# A minibinder against nicotinamide-nucleotide amidase

An arginine, the last of three along one helix, met both an aspartate and a tyrosine of the starting 94-residue minibinder. It belonged to the target, nicotinamide-nucleotide amidase from Actinomycetes, which also paired a strand with the binder's first strand. All structures and outcomes here were computed, not measured in a laboratory.

Target sequence: MTTLIDGAQPLLDDIAARARTSGVRVAVAESLTAGLLATQLGAAEGASTWFAGGVVSYLDEVKFTVLGVDPGPVVTARCAEQMADGVARLTGADVTVSVTGVGGPGPQEGRPAGTVFVGGHLRGTARHEEHHLPGDPEDVLTGTVLRALEMLRRLLDEA

Starting binder: SALEAALLREALDYLADFERAVKQDGSQEVSISGFKLKDGTTVDIKLAKDKDGKIRVRVRARPKGSDKWTVYKVEGGKITYLREAPADDKDSLD

Predicted structure:
Amino acid sequence: MTTLIDGAQPLLDDIAARARTSGVRVAVAESLTAGLLATQLGAAEGASTWFAGGVVSYLDEVKFTVLGVDPGPVVTARCAEQMADGVARLTGADVTVSVTGVGGPGPQEGRPAGTVFVGGHLRGTARHEEHHLPGDPEDVLTGTVLRALEMLRRLLDEA
Amino acid sequence: SALEAALLREALDYLADFERAVKQDGSQEVSISGFKLKDGTTVDIKLAKDKDGKIRVRVRARPKGSDKWTVYKVEGGKITYLREAPADDKDSLD
Repeated sequence: MTTLIDGAQPLLDDIAARARTSGVRVAVAESLTAGLLATQLGAAEGASTWFAGGVVSYLDEVKFTVLGVDPGPVVTARCAEQMADGVARLTGADVTVSVTGVGGPGPQEGRPAGTVFVGGHLRGTARHEEHHLPGDPEDVLTGTVLRALEMLRRLLDEA
Repeated sequence: SALEAALLREALDYLADFERAVKQDGSQEVSISGFKLKDGTTVDIKLAKDKDGKIRVRVRARPKGSDKWTVYKVEGGKITYLREAPADDKDSLD
């Protein structure tokens, strides 16, 4: 049994309904969340029919070699967009989201804890969001997952 | 105008999500970049709590091929023109 993050269930219900209606496949690329986003999506209704899976690129070099992110800083909008694009190429998914950021408690790449980029990919078109989330590392991770689910729902609405 | 109506609709959708995020986990701001309308217009949106706890909503739009952003505010369910900014301006929503 998978424990859902508080607030995730309504988002997951909407995502599952929209993915089924649109006939699209979904994938994710994670870093700081270490598979927590994929776990939530795998618990959604009918996931085997629309959720293609994902990549956890926890170390920077996995982002570079597996997802095709250009070597360089990874707490960036560019890295988030490239992660989403990379997992779309690898999985064939129509819609992808990605997350990279600073879970804390300390800073990374000169960015304070809670700095998170959510990337989005819809059939070759990329976008990103930059978020500043409060709280301890666990709060940042759960907030990141919720922001990624909101992006995914929005992209599915546009599909 | 049809553009302003589309921008308002998108901004209000993001506002609803941001209001929920503020309640759920204390989110302080979000910047959305790279969103495109169907006609190719690029839209950036910034939502942030100000010092009074009110949420400020700024939108900028740049039609395909334009060298300028048009910057708006969204307040009370209405969208209002603020100014133009050069296409290379990184700070027009601040």

Mutations were always in the binder, and every residue numbered above 100 belonged to the target.

## The first helix and adjoining loop

The first candidate combined Glu10Asp and Asp17Glu in the binder's first helix. Glu10 lay near the target's Glu158, while Asp17 formed salt bridges with Arg153 and Arg154 beside Glu150. Swapped into the starting design, the pair impaired predicted binding. The binder could not be placed reliably, so no contacts explained the result.

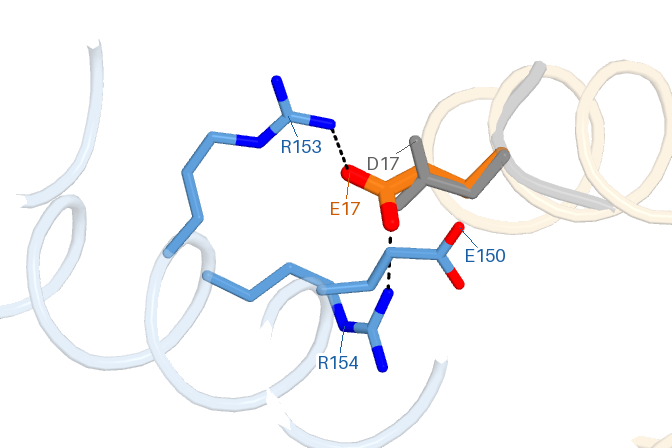
Asp17Glu, with the old side chain gray, the new one orange, and target Glu150, Arg153 and Arg154 blue. Here and below, any dashes link polar atoms that lie close in one sampled model; the discussion ignores those that don't recur across predictions.

Val22Ala trimmed a loop residue that had no consistent contact with the target. The direction of predicted binding was upward, and this became the best design so far. Ala22 made no lasting contact either, and Tyr14 lost its hydrogen bond to Arg154, leaving the gain unexplained.

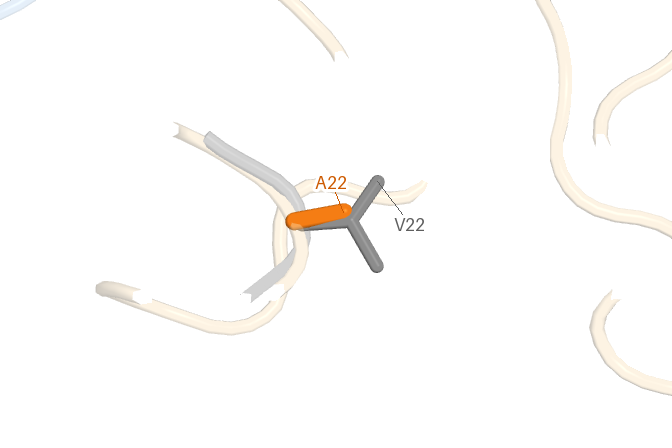
Val22Ala, with no target residue near enough to draw.

Asp17Ser and Asp25Glu altered the helix aspartate bridging Arg153 and Arg154 and a loop aspartate paired with Arg147. When it came to this pair, predicted binding got worse. Glu25 kept its salt bridge, but Ser17 offered only a hydrogen bond to Arg154, probably a poor substitute for a charge between arginines.

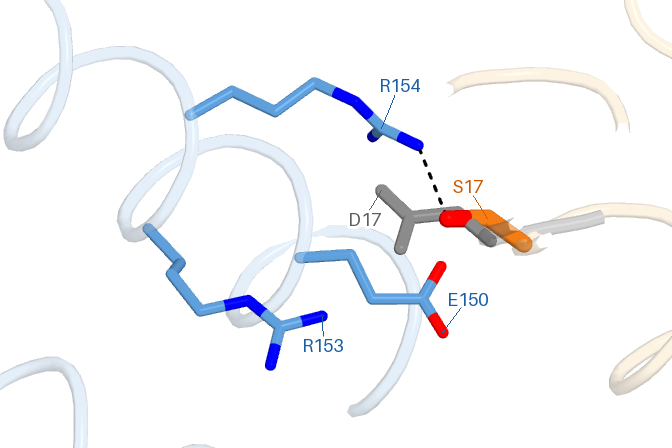
Asp17Ser with target Glu150, Arg153 and Arg154.

## The paired strands and neighboring helix

Val30Tyr enlarged a strand residue that rested against the target's His131. It amounted to a predicted downgrade to binding. Tyr30 lay against Arg147 and hydrogen-bonded to it and Glu150, which suggested that reaching the helix did not make up for valine's compact fit along the strand.

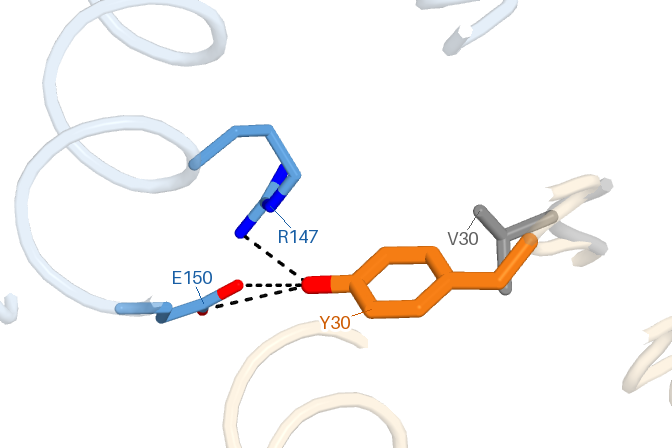
Val30Tyr with target Arg147 and Glu150, the old binder overlaid on the new pose.

Glu29Asn removed the charge from a strand residue touching His132. Placed in the best design so far, it left predicted binding about the same and was not kept. Asn29 still touched His132, so the charge seemed dispensable. Ala21 gained contact with Arg147, and Gln28 a backbone hydrogen bond with His132.

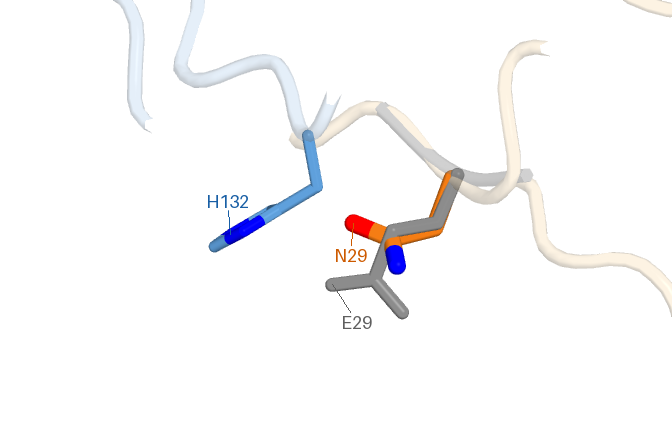
Glu29Asn beside target His132.

Ala21Ser and Gly34Ser changed a helix residue that grazed Arg147 and a strand residue that grazed Ala126 and Arg127. Predicted binding moved sharply upward, and both were carried forward with Val22Ala. Ser21 hydrogen-bonded to Arg147, while Ser34 lay against His128 and paired with its backbone. The binder shifted: Lys23 formed a salt bridge with Asp139, Ser27 and Glu29 met Pro134, and Asp25 released Arg147. Serine suits strands better than glycine and may have steadied the pairing, but neither mutation was tested alone.

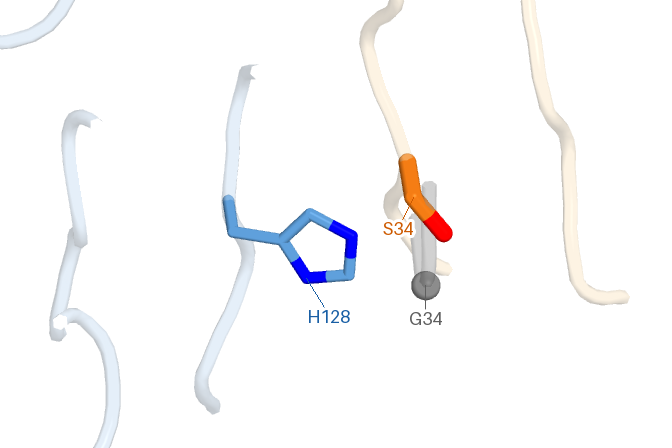
Gly34Ser beside target His128.

Ser21Asp and Phe35Gln replaced the serine bonded to Arg147 and a strand ring resting on Arg127. For this combination, modelled binding got worse. Gln35 hydrogen-bonded to Arg127, and Asp21 bridged to Arg147 but sat near Glu150. That repulsion, and the loss of the Lys23 bridge to Asp139, may have outweighed the new bonds.

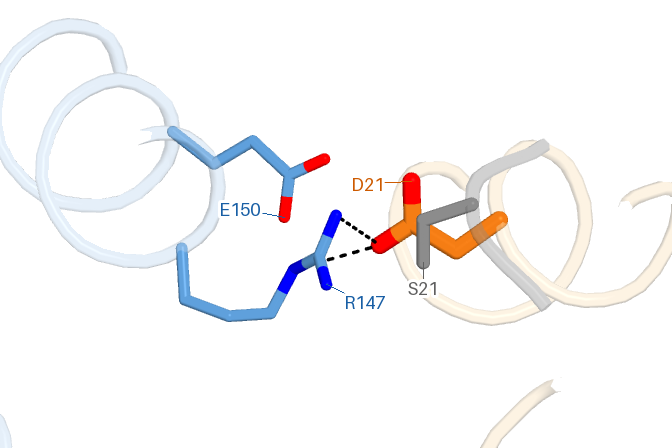
Ser21Asp with target Arg147 and Glu150.

Asp17Tyr and Phe35Tyr replaced the partner of Arg153 and Arg154 and the ring on Arg127. Together they were a large downgrade to predicted binding. The binder sat differently, with Tyr17 near Pro134 and Asp139, and Tyr35 against Glu129 and Arg154. Exchanging a small acid for a bulky neutral ring plausibly unmoored the helix.

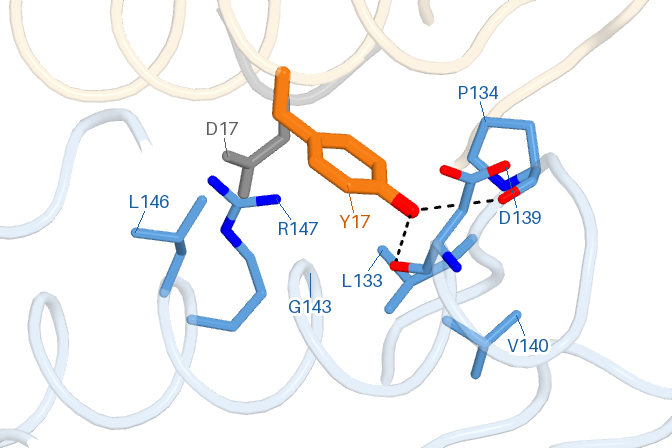
Asp17Tyr near target Leu133, Pro134, Asp139 and Gly143, the old binder overlaid on the new pose.

Tyr14Ser and Phe35Tyr changed the rings lying on Arg154 and Arg127, respectively. Introduced together, they severely impaired predicted binding. Tyr35 stayed on Arg127, but Ser14 made no stable contact and the Lys23 salt bridge disappeared. Serine was probably too short to cover Arg154, although its effect was not isolated.

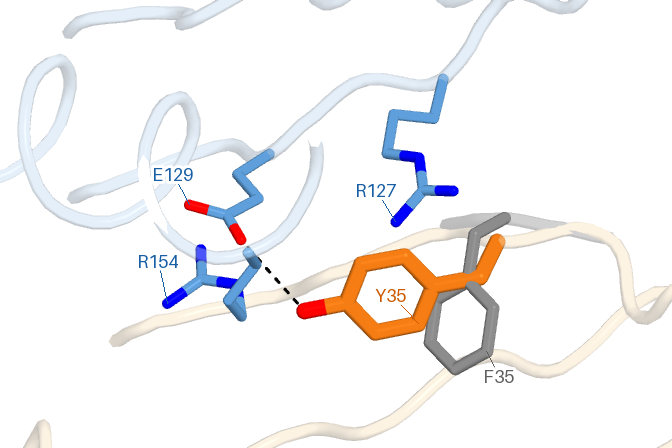
Phe35Tyr with target Arg127, Glu129 and Arg154.

Tyr14Trp and Phe35Glu altered the same partners of Arg154 and Arg127. The direction of computed binding was downward. Trp14 touched Glu129 and Arg154, while Glu35 formed a salt bridge with Arg127 near the like-charged Glu158. Either the larger ring or that repulsion could have contributed.

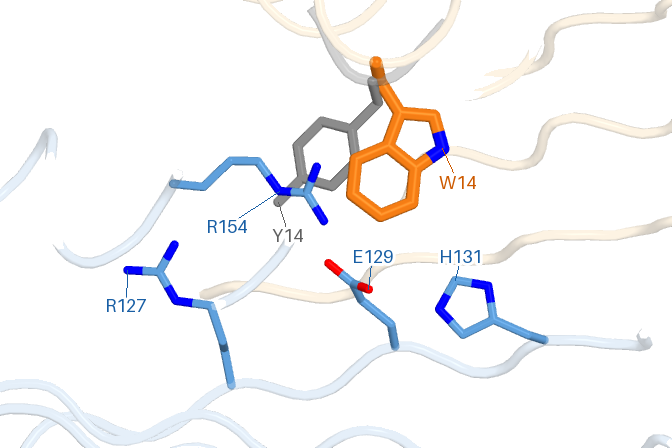
Tyr14Trp with target Arg127, Glu129, His131 and Arg154.

## The facing loops and first strand

Lys23Ala shortened the loop residue that lay on the target's Pro134 and bridged to Asp139. With this mutation, predicted binding got much worse. Ala23 had no stable partner, Ser27 and Glu29 left Pro134, and Arg147 exchanged Ser21 for Asp25. The long, positive side chain thus appeared to hold this whole region in place.

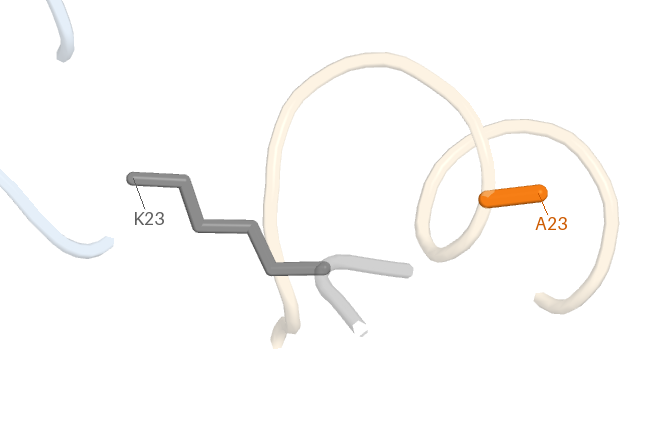
Lys23Ala, the old binder overlaid on the new pose, with no target residue near enough to draw.

Ser31Val and Ser34Gln changed strand serines that hydrogen-bonded to His131 and the His128 backbone, respectively. The pair represented a predicted downgrade to binding. Gln34 preserved the His128 contacts, whereas Val31 touched Glu129 and His131 without a hydrogen bond. The missing hydroxyl at position 31 was one possible cause.

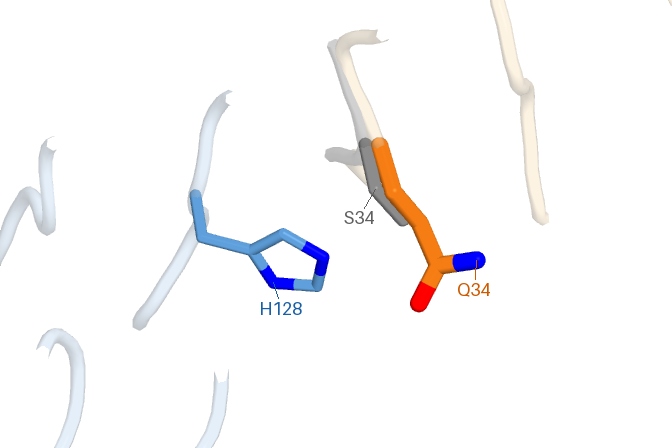
Ser34Gln beside target His128.

Val30Tyr was tried again, now that Val30 lay against His132 and paired with its backbone. Swapped into the best design so far, it weakened predicted binding. Tyr30 kept the pairing and hydrogen-bonded to Glu130, but Ser21, Lys23 and Ser27 lost their links to Arg147, Asp139 and Pro134. Accommodating the ring probably disturbed the nearby loop.

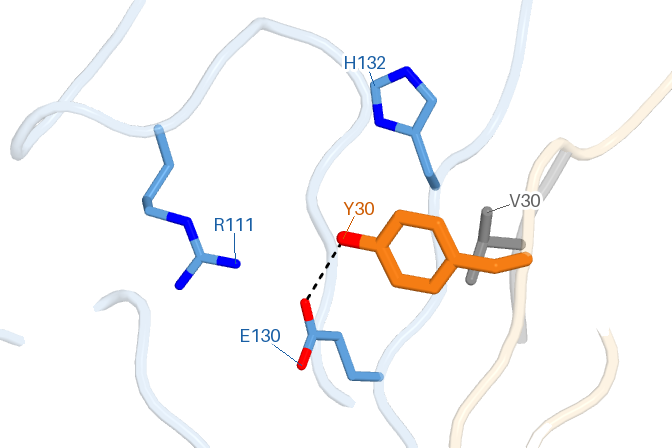
Val30Tyr with target Arg111, Glu130 and His132.

## The helix face and the strand beside it

Tyr14Ile and Asp17Thr replaced the helix residues that covered Arg154 and bridged to Arg153 and Arg154. Predicted binding went steeply downward. In a different pose, Ile14 touched Arg147, while Thr17 hydrogen-bonded to it and met Leu146. Losing both ring and charge likely released the helix, and both replacements are also beta-branched, which can disfavor helices.

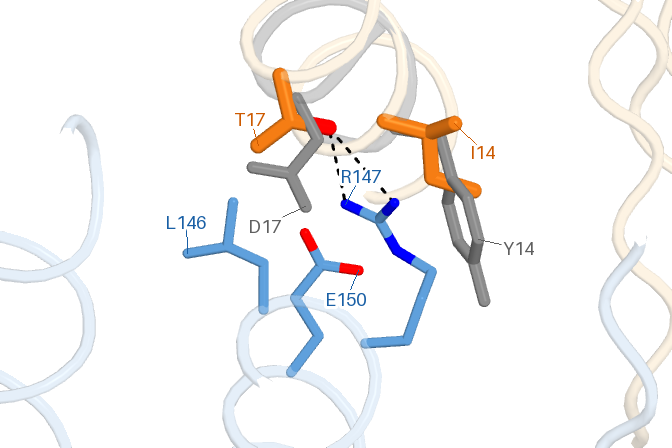
Tyr14Ile and Asp17Thr with target Leu146, Arg147 and Glu150, the old binder overlaid on the new pose.

Phe35Glu alone replaced the ring on Arg127. Here, predicted binding stayed about where it was, and Phe35 was retained. Glu35 still lay on Arg127 and added a salt bridge, perhaps offset by nearby Glu158. This pointed to Tyr14Trp as the likelier liability in the earlier pair.

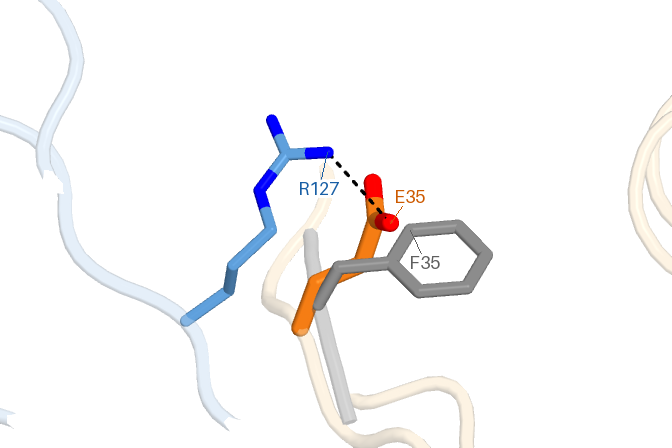
Phe35Glu beside target Arg127.

Ser31Asn and Ile32Leu altered the serine bonded to His131 and the isoleucine that rested on Glu130 and paired with its backbone. They amounted to a major downgrade in modelled binding. Asn31 touched His131 without hydrogen bonding, Leu32 kept only the backbone bond, and the Ser21 and Lys23 bonds were lost. A poorer strand fit may have spread to the loop.

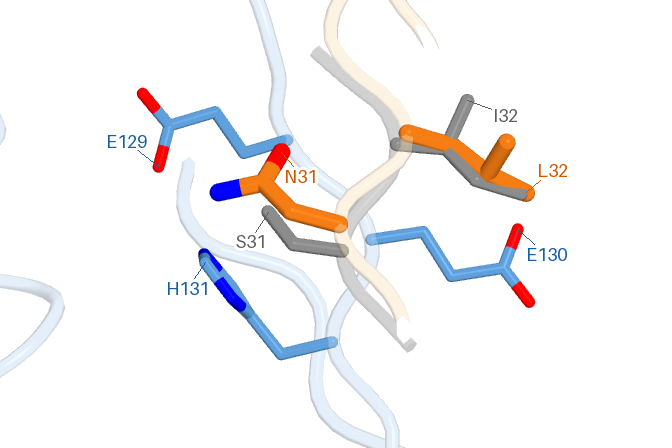
Ser31Asn and Ile32Leu with target Glu129, Glu130 and His131.

Asp13Tyr and Phe35Asp replaced a helix salt bridge to Arg154 and the ring on Arg127. Added to the best design so far, they greatly impaired predicted binding. Tyr13 lay on Arg154 and hydrogen-bonded to Asp157, Asp35 only grazed Ala126, and the binder shifted, breaking the Ser21 and Lys23 bonds. The lost charge at 13, the short reach at 35, or both may have been responsible.

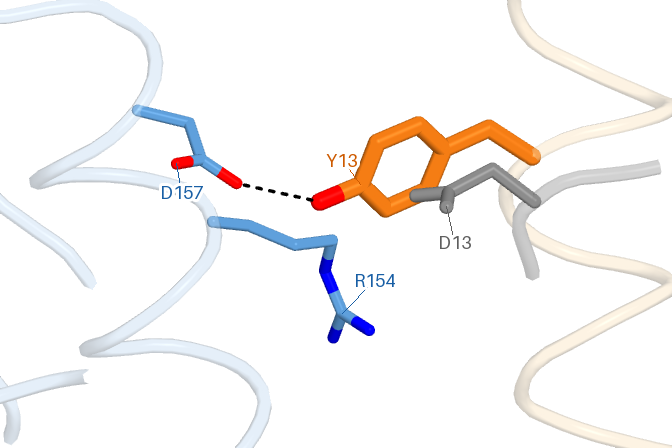
Asp13Tyr with target Arg154 and Asp157.

## The whole interface

The best design overall carried Ala21Ser, Val22Ala and Gly34Ser. It had a confidently modelled interface and was predicted to bind far better than the start.

Final binder: SALEAALLREALDYLADFERSAKQDGSQEVSISSFKLKDGTTVDIKLAKDKDGKIRVRVRARPKGSDKWTVYKVEGGKITYLREAPADDKDSLD

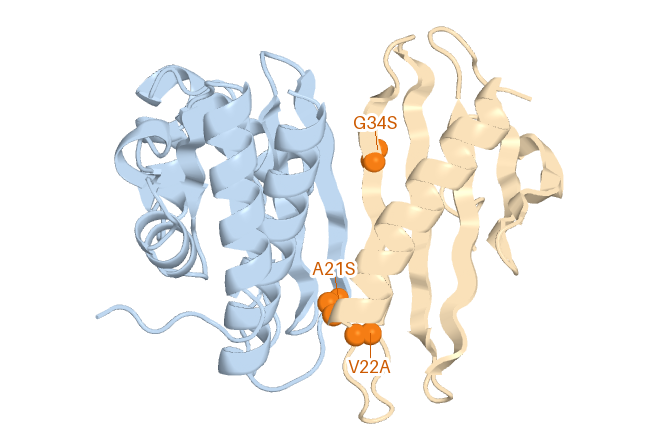
The final complex, with the target pale blue, the binder pale orange and the mutated side chains as orange spheres.

Against the target's arginine-rich helix, the predictions favored aspartates at binder positions 13 and 17, tyrosine at 14 to cover Arg154, and a small neutral hydroxyl at 21 for Arg147. These preferences came from paired mutations and remained inferences. Single mutations supported alanine at 22 and, most strongly, lysine at 23 to span Pro134 and reach Asp139.

Along the strand, the predictions favored backbone pairing of Val30, Ile32 and Ser34 with the target's His132, Glu130 and His128, plus a Ser31 hydrogen bond to His131. Position 35 accepted either phenylalanine or glutamate against Arg127. They argued against tyrosine at 30 and shortening Lys23 to alanine, and more tentatively against an acid at 21 or replacing Tyr14 or Asp17. New local bonds did not improve predicted binding in any candidate that lost the link between Lys23 and Asp139.